# Side-chain changes in a nanobody against ribosomal protein bS20

The target is bS20, a protein of the bacterial small ribosomal subunit. The site lies mainly on its helices and mixes charged, polar and hydrophobic side chains.

Target sequence: MAHHKSAIKRLKTNEKSRVRNHSAKSRCRTLEKNLRAAVQSGKKNEAETQLQVVQKALDQARSHGILKAETVSRKKGRLMKLVNQLTA

Starting nanobody (VHH) sequence: QVQLQESGGGLVQAGGSLRLSCAASERISDDYVMGWFRQGPGKEREFAAAITGIEDITYYADSVKGRFTISRDNDKNTVYLQMNSLKPDDTAVYYCAASRRISYFLRGLVGGIDYWGQGTQVTVSS

The two are predicted to dock like this:
């Protein structure tokens, strides 16, 4: 009797987690795109601001288990190097 | 020490195309921006195109935008400049360059460039 309700609850919980994880990854990708656009335009101050926004989103995704710590560390390092190339 | 070697220059009719290559003697760190400057007869060396090692972000001088395309291969030892719709004004010696700073390319600050190639002549006849 109770097994069907338990299985239904797990299906709903799994779908909610899937949607949340997809949305968080999509937000990170969008913010990275915005940062790349700022770097493309050569606007140092805008790029530095967008870098902070991207770093925060990546750290949040790491803390929620959505992205691995290694992935976040690599992305942050690469994006920081990219922005620093504008400060020349 | 890194050595840069250009190839692909030559004589071409106006409206034609050429592809320049720049090979590095060893793998260049993705910290480097790579690109091209050019020096026409009696002119100063000027920026043409650049590509970052990180995210392959490209920049072009206004005079070549829409006609030139810079790219690089997967191992990042070679950078290419595809030059389409060539004009006599594009006649120049084309130099491959590498620097850690995007601004040295964009601002034409040749003294800030870490590595230069020997140059390859491109001549566009009318």
């Amino acid at each position: 009797m109770a097994h069907h309700k338990s299985a239904i609850k797990r299906l709903k919980t799994n779908e909610k987690s899937r949607v949340r994880n997809h949305s968080a990854k999509s937000r990170c990708r969008t913010l990275e795109k915005n940062l790349r656009a700022a770097v493309q335009s050569g606007k140092k101050n805008e790029a530095e601001t967008q870098l902070q926004v991207v770093q925060k989103a990546l750290d949040q995704a790491r803390s929620h288990g959505i992205l691995k710590a290694e992935t976040v560390s690599r992305k942050k390092g690469r994006l920081m190097k990219l922005v620093n190339q504008l400060t020349a | 020490q890194v050595q840069l070697q250009e190839s692909g220059g030559g004589l071409v009719q106006a409206g034609g195309s050429l592809r320049l290559s720049c090979a590095a003697s060893e793998r260049i760190s993705d910290d480097y921006v790579m690109g091209w400057f050019r020096q026409g007869p009696g002119k100063e060396r000027e920026f043409a195109a650049a590509i970052t090692g990180i995210e392959d972000i490209t920049y072009y001088a206004d005079s070549v935008k829409g006609r030139f395309t810079i790219s690089r291969d997967n191992d990042k030892n070679t950078v290419y400049l595809q030059m389409n719709s060539l004009k006599p004004d594009d006649t120049a010696v084309y130099y491959c360059a590498a620097s850690r700073r995007i601004s040295y390319f964009l601002r034409g600050l040749v003294g800030g460039i870490d590595y230069w190639g020997q140059g390859t002549q491109v001549t566009v006849s009318s």

All structures and binding outcomes here are computational predictions, and none has been measured in an experiment. Residues are numbered sequentially along each chain, not by an antibody convention.

In the starting model, the nanobody's CDR1 forms salt bridges from D30 to target R78 and from D31 to target K81. CDR2 lies across target R36, V39, Q40 and L82, while CDR3 reaches target Q85, L86 and A88. Each candidate makes one change to the reference, the best design so far, which is initially the starting nanobody.

## 1. S103→R

S103→R, in CDR3, is predicted to leave binding about the same. The serine only grazes target Q85 and A88, whereas the longer arginine hydrogen-bonds to the backbone of A88. A bond at this exposed edge may gain little over one with water. The reference keeps S103.

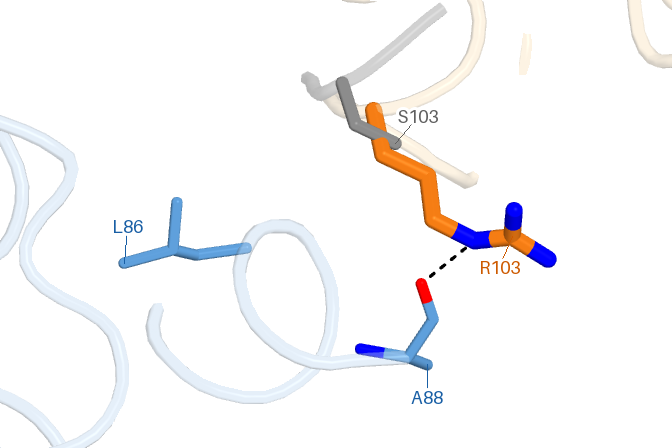
S103→R beside target L86 and A88, with the old side chain in gray, the new one in orange and target residues in blue. Dashes in these pictures mark polar contacts in a single prediction; the text follows the consensus of the predictions, so the two can differ.

## 2. D31→R

With D31→R in CDR1, the nanobody is predicted to bind worse. The aspartate forms a salt bridge with target K81, and its backbone hydrogen-bonds to target Q85. Arginine cannot be placed with confidence, but it probably replaces attraction to K81 with repulsion. D31 stays.

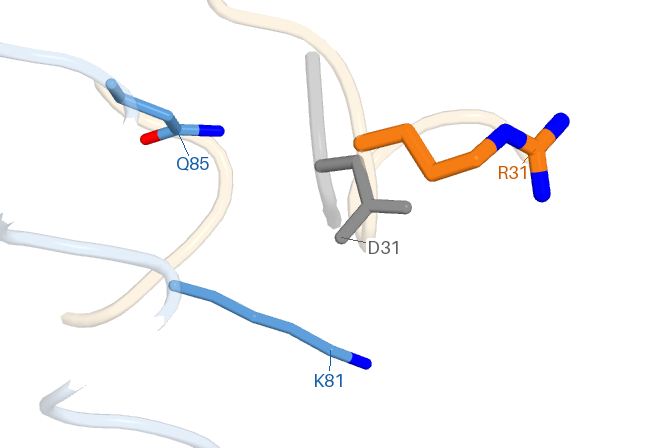
D31→R with target K81 and Q85.

## 3. Y59→W

The CDR2 change Y59→W is expected to help. Tyrosine rests against target Q40 and hydrogen-bonds to the backbone of target V39. Tryptophan covers V39 as well as Q40, and its hydrogen bond goes to the Q40 backbone. The larger ring probably buries more surface while still supplying a donor. This candidate becomes the reference.

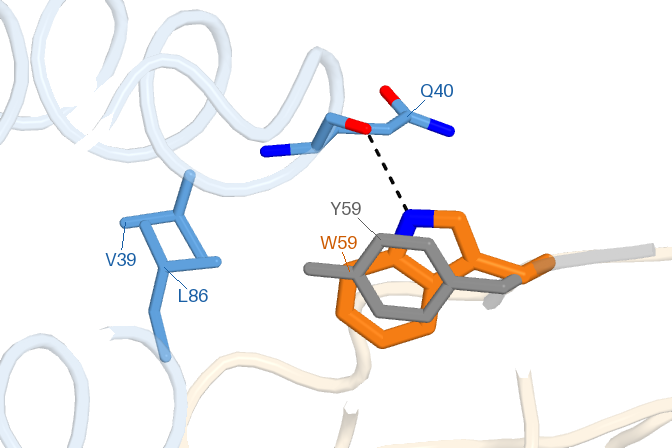
Y59→W with target V39, Q40 and L86.

## 4. I54→L

I54→L, also in CDR2, is computed to be unfavorable. Isoleucine sits against target R78, K81 and L82, while the model is unsure where leucine lies. The two are equal in size and similarly hydrophobic, so the branch next to isoleucine's backbone may matter for the fit. I54 is retained.

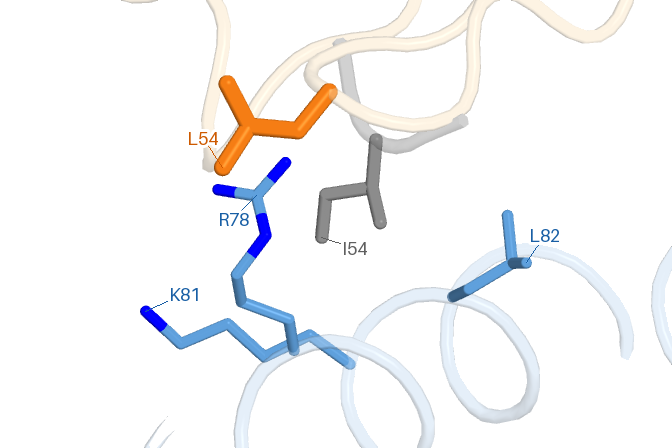
I54→L laid onto the earlier design's pose, with target R78, K81 and L82.

## 5. I102→Y

Making I102→Y in CDR3 gives a poorer predicted binder. Isoleucine contacts target Q85 and L86, and its backbone hydrogen-bonds to the backbone of Q85. Tyrosine keeps the packing but loses that bond, suggesting that the bulky ring displaces the loop. The change is dropped.

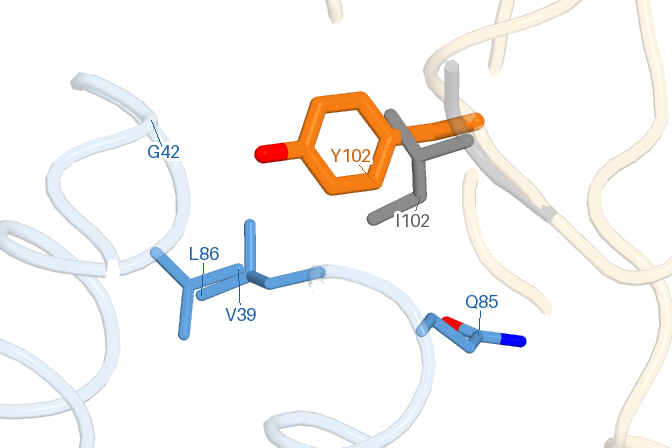
I102→Y with target V39, G42, Q85 and L86.

## 6. L106→P

With L106→P in CDR3, the nanobody is predicted to bind far better. Neither residue touches the target consistently, and a salt bridge that nanobody D30 makes with target K81 in the reference is lost, so the contacts do not explain the gain. Proline restricts the backbone and may hold CDR3 in a shape suited to binding. The reference now carries W59 and P106.

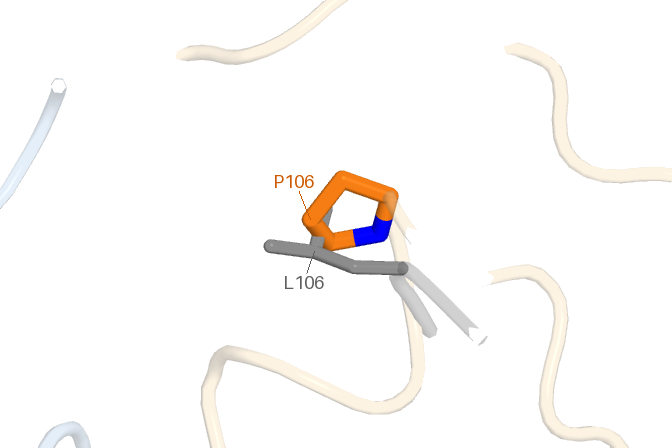
L106→P, with no target residue close enough to be drawn.

## 7. Y32→F

Y32→F, in CDR1, is computed to be roughly neutral. Either ring only brushes target Q85, so the tyrosine hydroxyl appears to contribute little. The reference is unchanged.

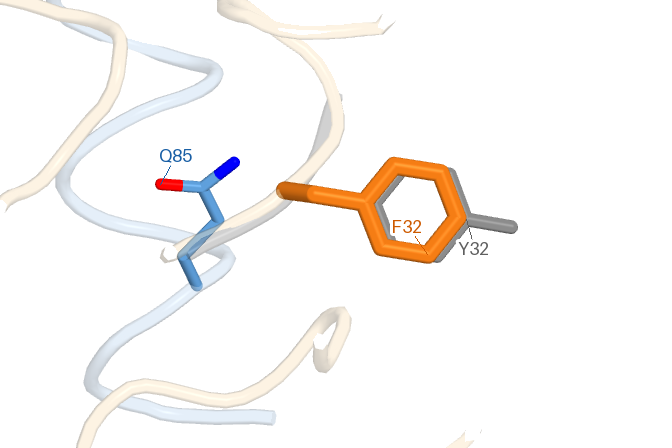
Y32→F with target Q85.

## 8. I54→N

The CDR2 change I54→N is expected to hurt greatly. Asparagine stays against target R78 and hydrogen-bonds to its backbone, but gives up isoleucine's packing with K81 and L82. Nanobody D30 also loses its salt bridge to R78. Together with the leucine result, this suggests that the position needs both a hydrophobic surface and a particular shape. I54 stays.

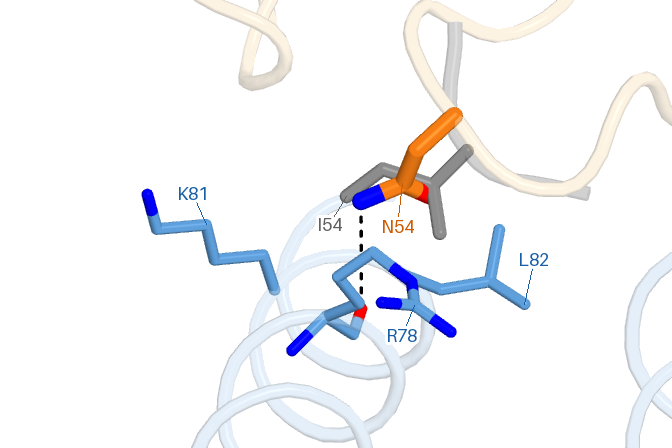
I54→N with target R78, K81 and L82.

## 9. I102→F

I102→F, in CDR3, yields a much poorer predicted binder. Isoleucine's backbone bond to target Q85 and its packing with Q85 and L86 give way to an uncertain placement. Since tyrosine also fares worse, the likely difficulty is the aromatic ring rather than the hydroxyl. The reference keeps I102.

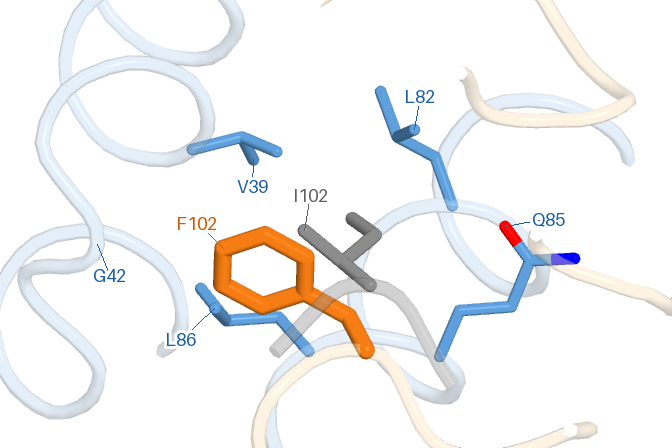
I102→F with target V39, G42, L82, Q85 and L86.

## 10. I57→Q

In CDR2, I57→Q is computed to be strongly unfavorable. Isoleucine nestles among target R36, V39, Q40 and L82, of which glutamine reaches only R36 and L82. Elsewhere, nanobody I54 loses contact with L82 and the D30 backbone loses a hydrogen bond to target Q85, although nanobody E55 gains a salt bridge with target R78. A polar amide seems to fill this largely hydrophobic space poorly, unsettling its neighbors. The change is not kept.

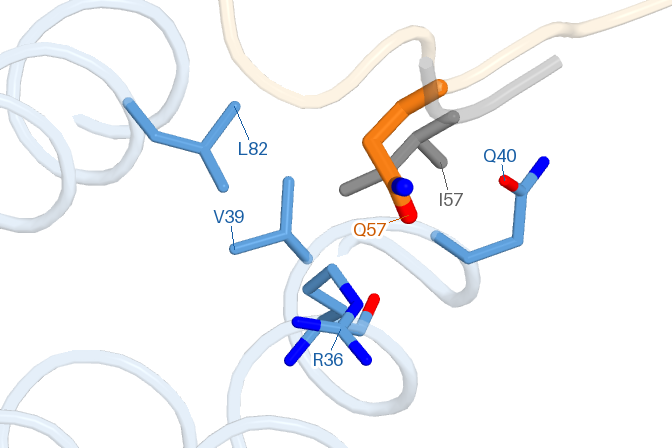
I57→Q with target R36, V39, Q40 and L82.

## 11. I57→D

With I57→D at the same position, the nanobody is predicted to bind far worse. No reliable placement emerges to replace isoleucine's contacts. Although target R36 could offer a counter-charge, burying a carboxylate beside V39 and L82 is probably costly. As with glutamine, the result points to a need for hydrophobic packing. I57 is retained.

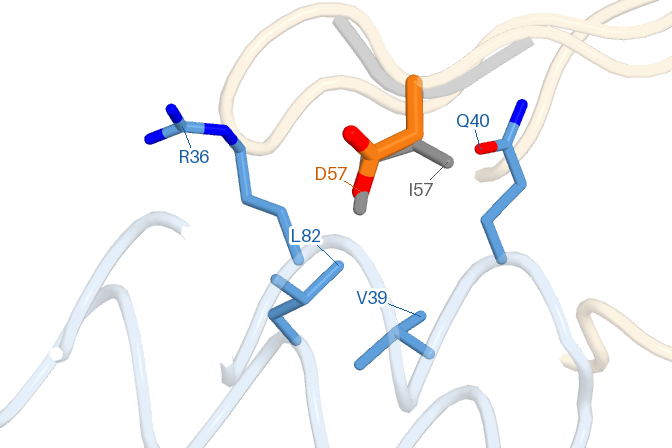
I57→D laid onto the earlier design's pose, with target R36, V39, Q40 and L82.

## 12. T52→R

T52→R, in CDR2, is expected to hurt severely. The small threonine lies against target L82, whereas arginine's position is unresolved. A long, positive side chain may be too large for this spot and poorly suited to the neighborhood of target K81. T52 stays.

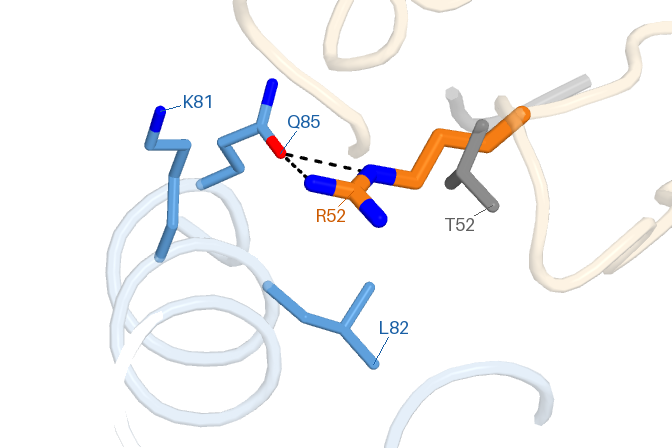
T52→R with target K81, L82 and Q85.

## 13. D31→W

The CDR1 change D31→W makes a poorer predicted binder. Tryptophan preserves the backbone hydrogen bond to target Q85 and leans on target K81, but cannot form aspartate's salt bridge. Both arginine and tryptophan remove the negative charge, which suggests that pairing with K81 is what matters here. The reference keeps D31.

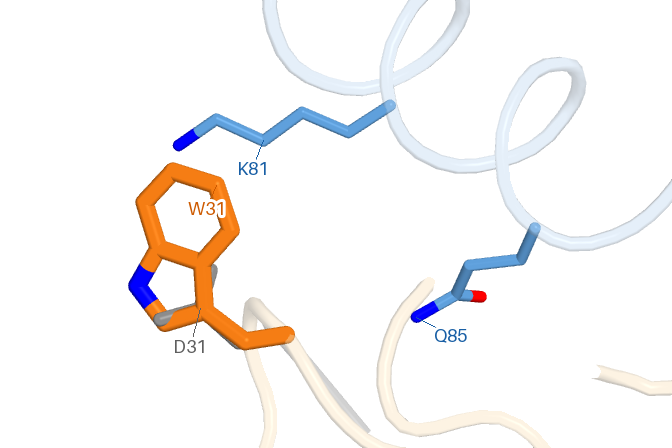
D31→W with target K81 and Q85.

## 14. E55→L

E55→L, in CDR2, is computed to be favorable. Glutamate forms a salt bridge with target R36 and lies against R36, L79 and L82, but it also sits near the negative target E32. Leucine contacts E32, L79 and L82, and its backbone hydrogen-bonds to R36.

Relief of repulsion and a better match to the target leucines probably outweigh the loss of the salt bridge and of nanobody I54's contact with target K81. L55 joins W59 and P106 in the reference.

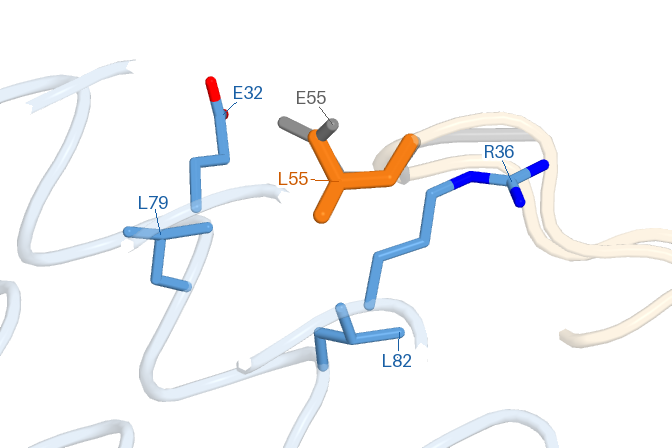
E55→L with target E32, R36, L79 and L82.

## 15. W59→I

With W59→I in CDR2, the nanobody is predicted to bind worse. Tryptophan covers target V39 and Q40 and hydrogen-bonds to the Q40 backbone, while isoleucine makes no lasting contact. Nanobody I54 regains target K81, without making up the loss. Hydrophobicity alone seems insufficient here, since isoleucine lacks the reach and the donor of tryptophan or tyrosine. W59 stays.

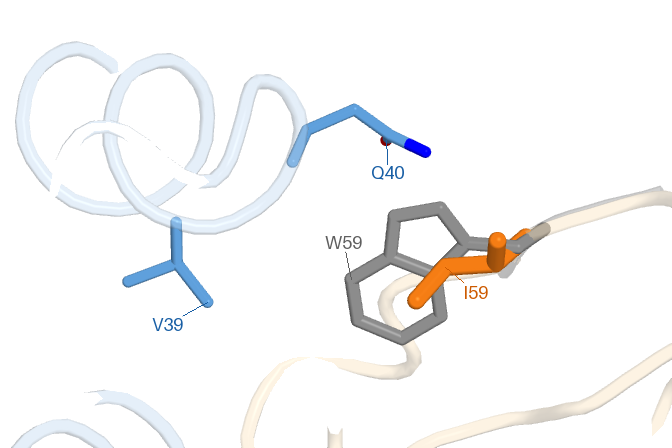
W59→I with target V39 and Q40.

## 16. L55→P

In CDR2, L55→P is expected to hurt substantially. Leucine contacts target E32, L79 and L82 and bonds to R36 through its backbone, but the model cannot settle on a position for proline. Its short, constrained ring may both distort the loop and fall short of the target leucines. The change is dropped.

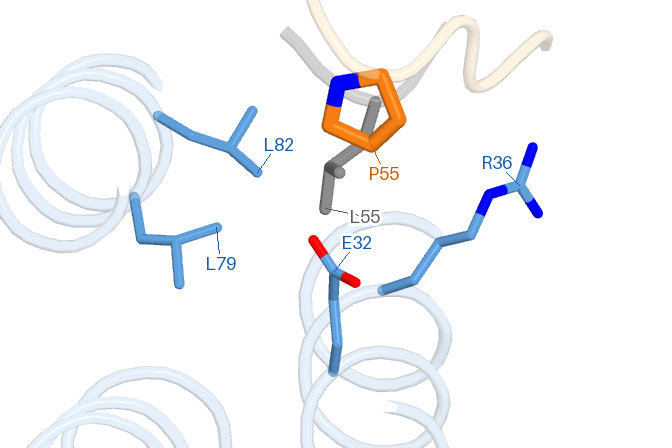
L55→P laid onto the earlier design's pose, with target E32, R36, L79 and L82.

## 17. R100→S

R100→S, in CDR3, gives a comparable predicted binder. Arginine and serine each make only glancing contact with target Q85, so neither length nor charge appears important here. The reference keeps R100.

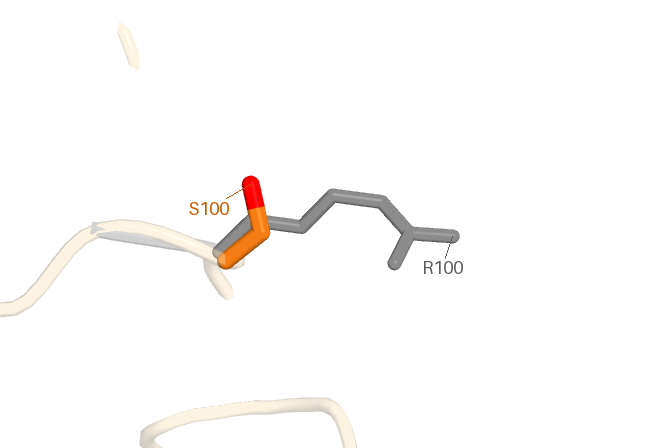
R100→S, with no target residue close enough to be drawn.

## 18. L55→Y

The CDR2 change L55→Y is computed to be unfavorable. Tyrosine hydrogen-bonds to target E32 and lies against R36, L79 and L82, and nanobody I54 regains target K81. Leucine's backbone bond to R36 is lost, however. The contacts do not clearly account for the outcome, though the larger ring may shift the loop from its preferred seat. L55 is retained.

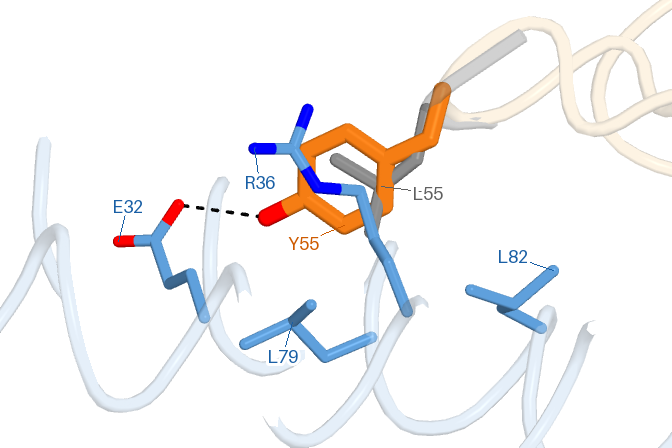
L55→Y with target E32, R36, L79 and L82.

## The resulting design

The best design carries E55→L, Y59→W and L106→P. It is predicted to bind far better than the starting nanobody, and its interface is modelled with confidence.

Final sequence: QVQLQESGGGLVQAGGSLRLSCAASERISDDYVMGWFRQGPGKEREFAAAITGILDITWYADSVKGRFTISRDNDKNTVYLQMNSLKPDDTAVYYCAASRRISYFPRGLVGGIDYWGQGTQVTVSS

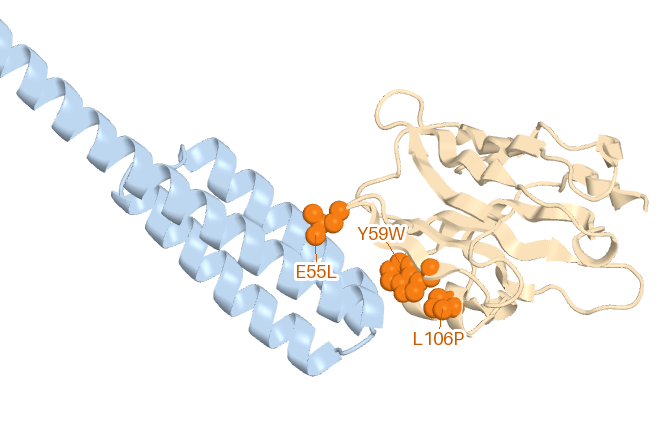
The whole final complex, with the target in pale blue, the nanobody in pale orange and the side chains that differ from the start as orange spheres.

## What the target asks of a binder

The predictions favor a closely fitted, largely hydrophobic CDR2 around target L82. Nanobody T52, I54, L55 and I57 all touch that residue, with L55 extending to target L79 and I57 to target V39. Among the residues tried, the preferences are for a small threonine at 52, isoleucine at 54 and 57, and leucine at 55. Position 59 favors tryptophan, a large ring that covers target V39 and Q40 and donates a hydrogen bond.

Around this core, the predictions favor acidic CDR1 residues facing the target's positive charges: D31 pairs with K81, and D30, which is not varied, pairs with R78. In CDR3, isoleucine suits position 102, where the backbone bonds to target Q85. Proline is strongly favored at 106, apparently through an indirect effect. The changes tried at 32, 100 and 103 make little predicted difference.

The predictions disfavor polar or charged replacements at 54 and 57, even leucine at 54, arginine at 52, proline or tyrosine in place of L55, a short aliphatic residue at 59, aromatic rings at 102 and loss of the charge at 31. A new hydrogen bond or salt bridge is not expected to help when it comes at the cost of the close fit around target L82.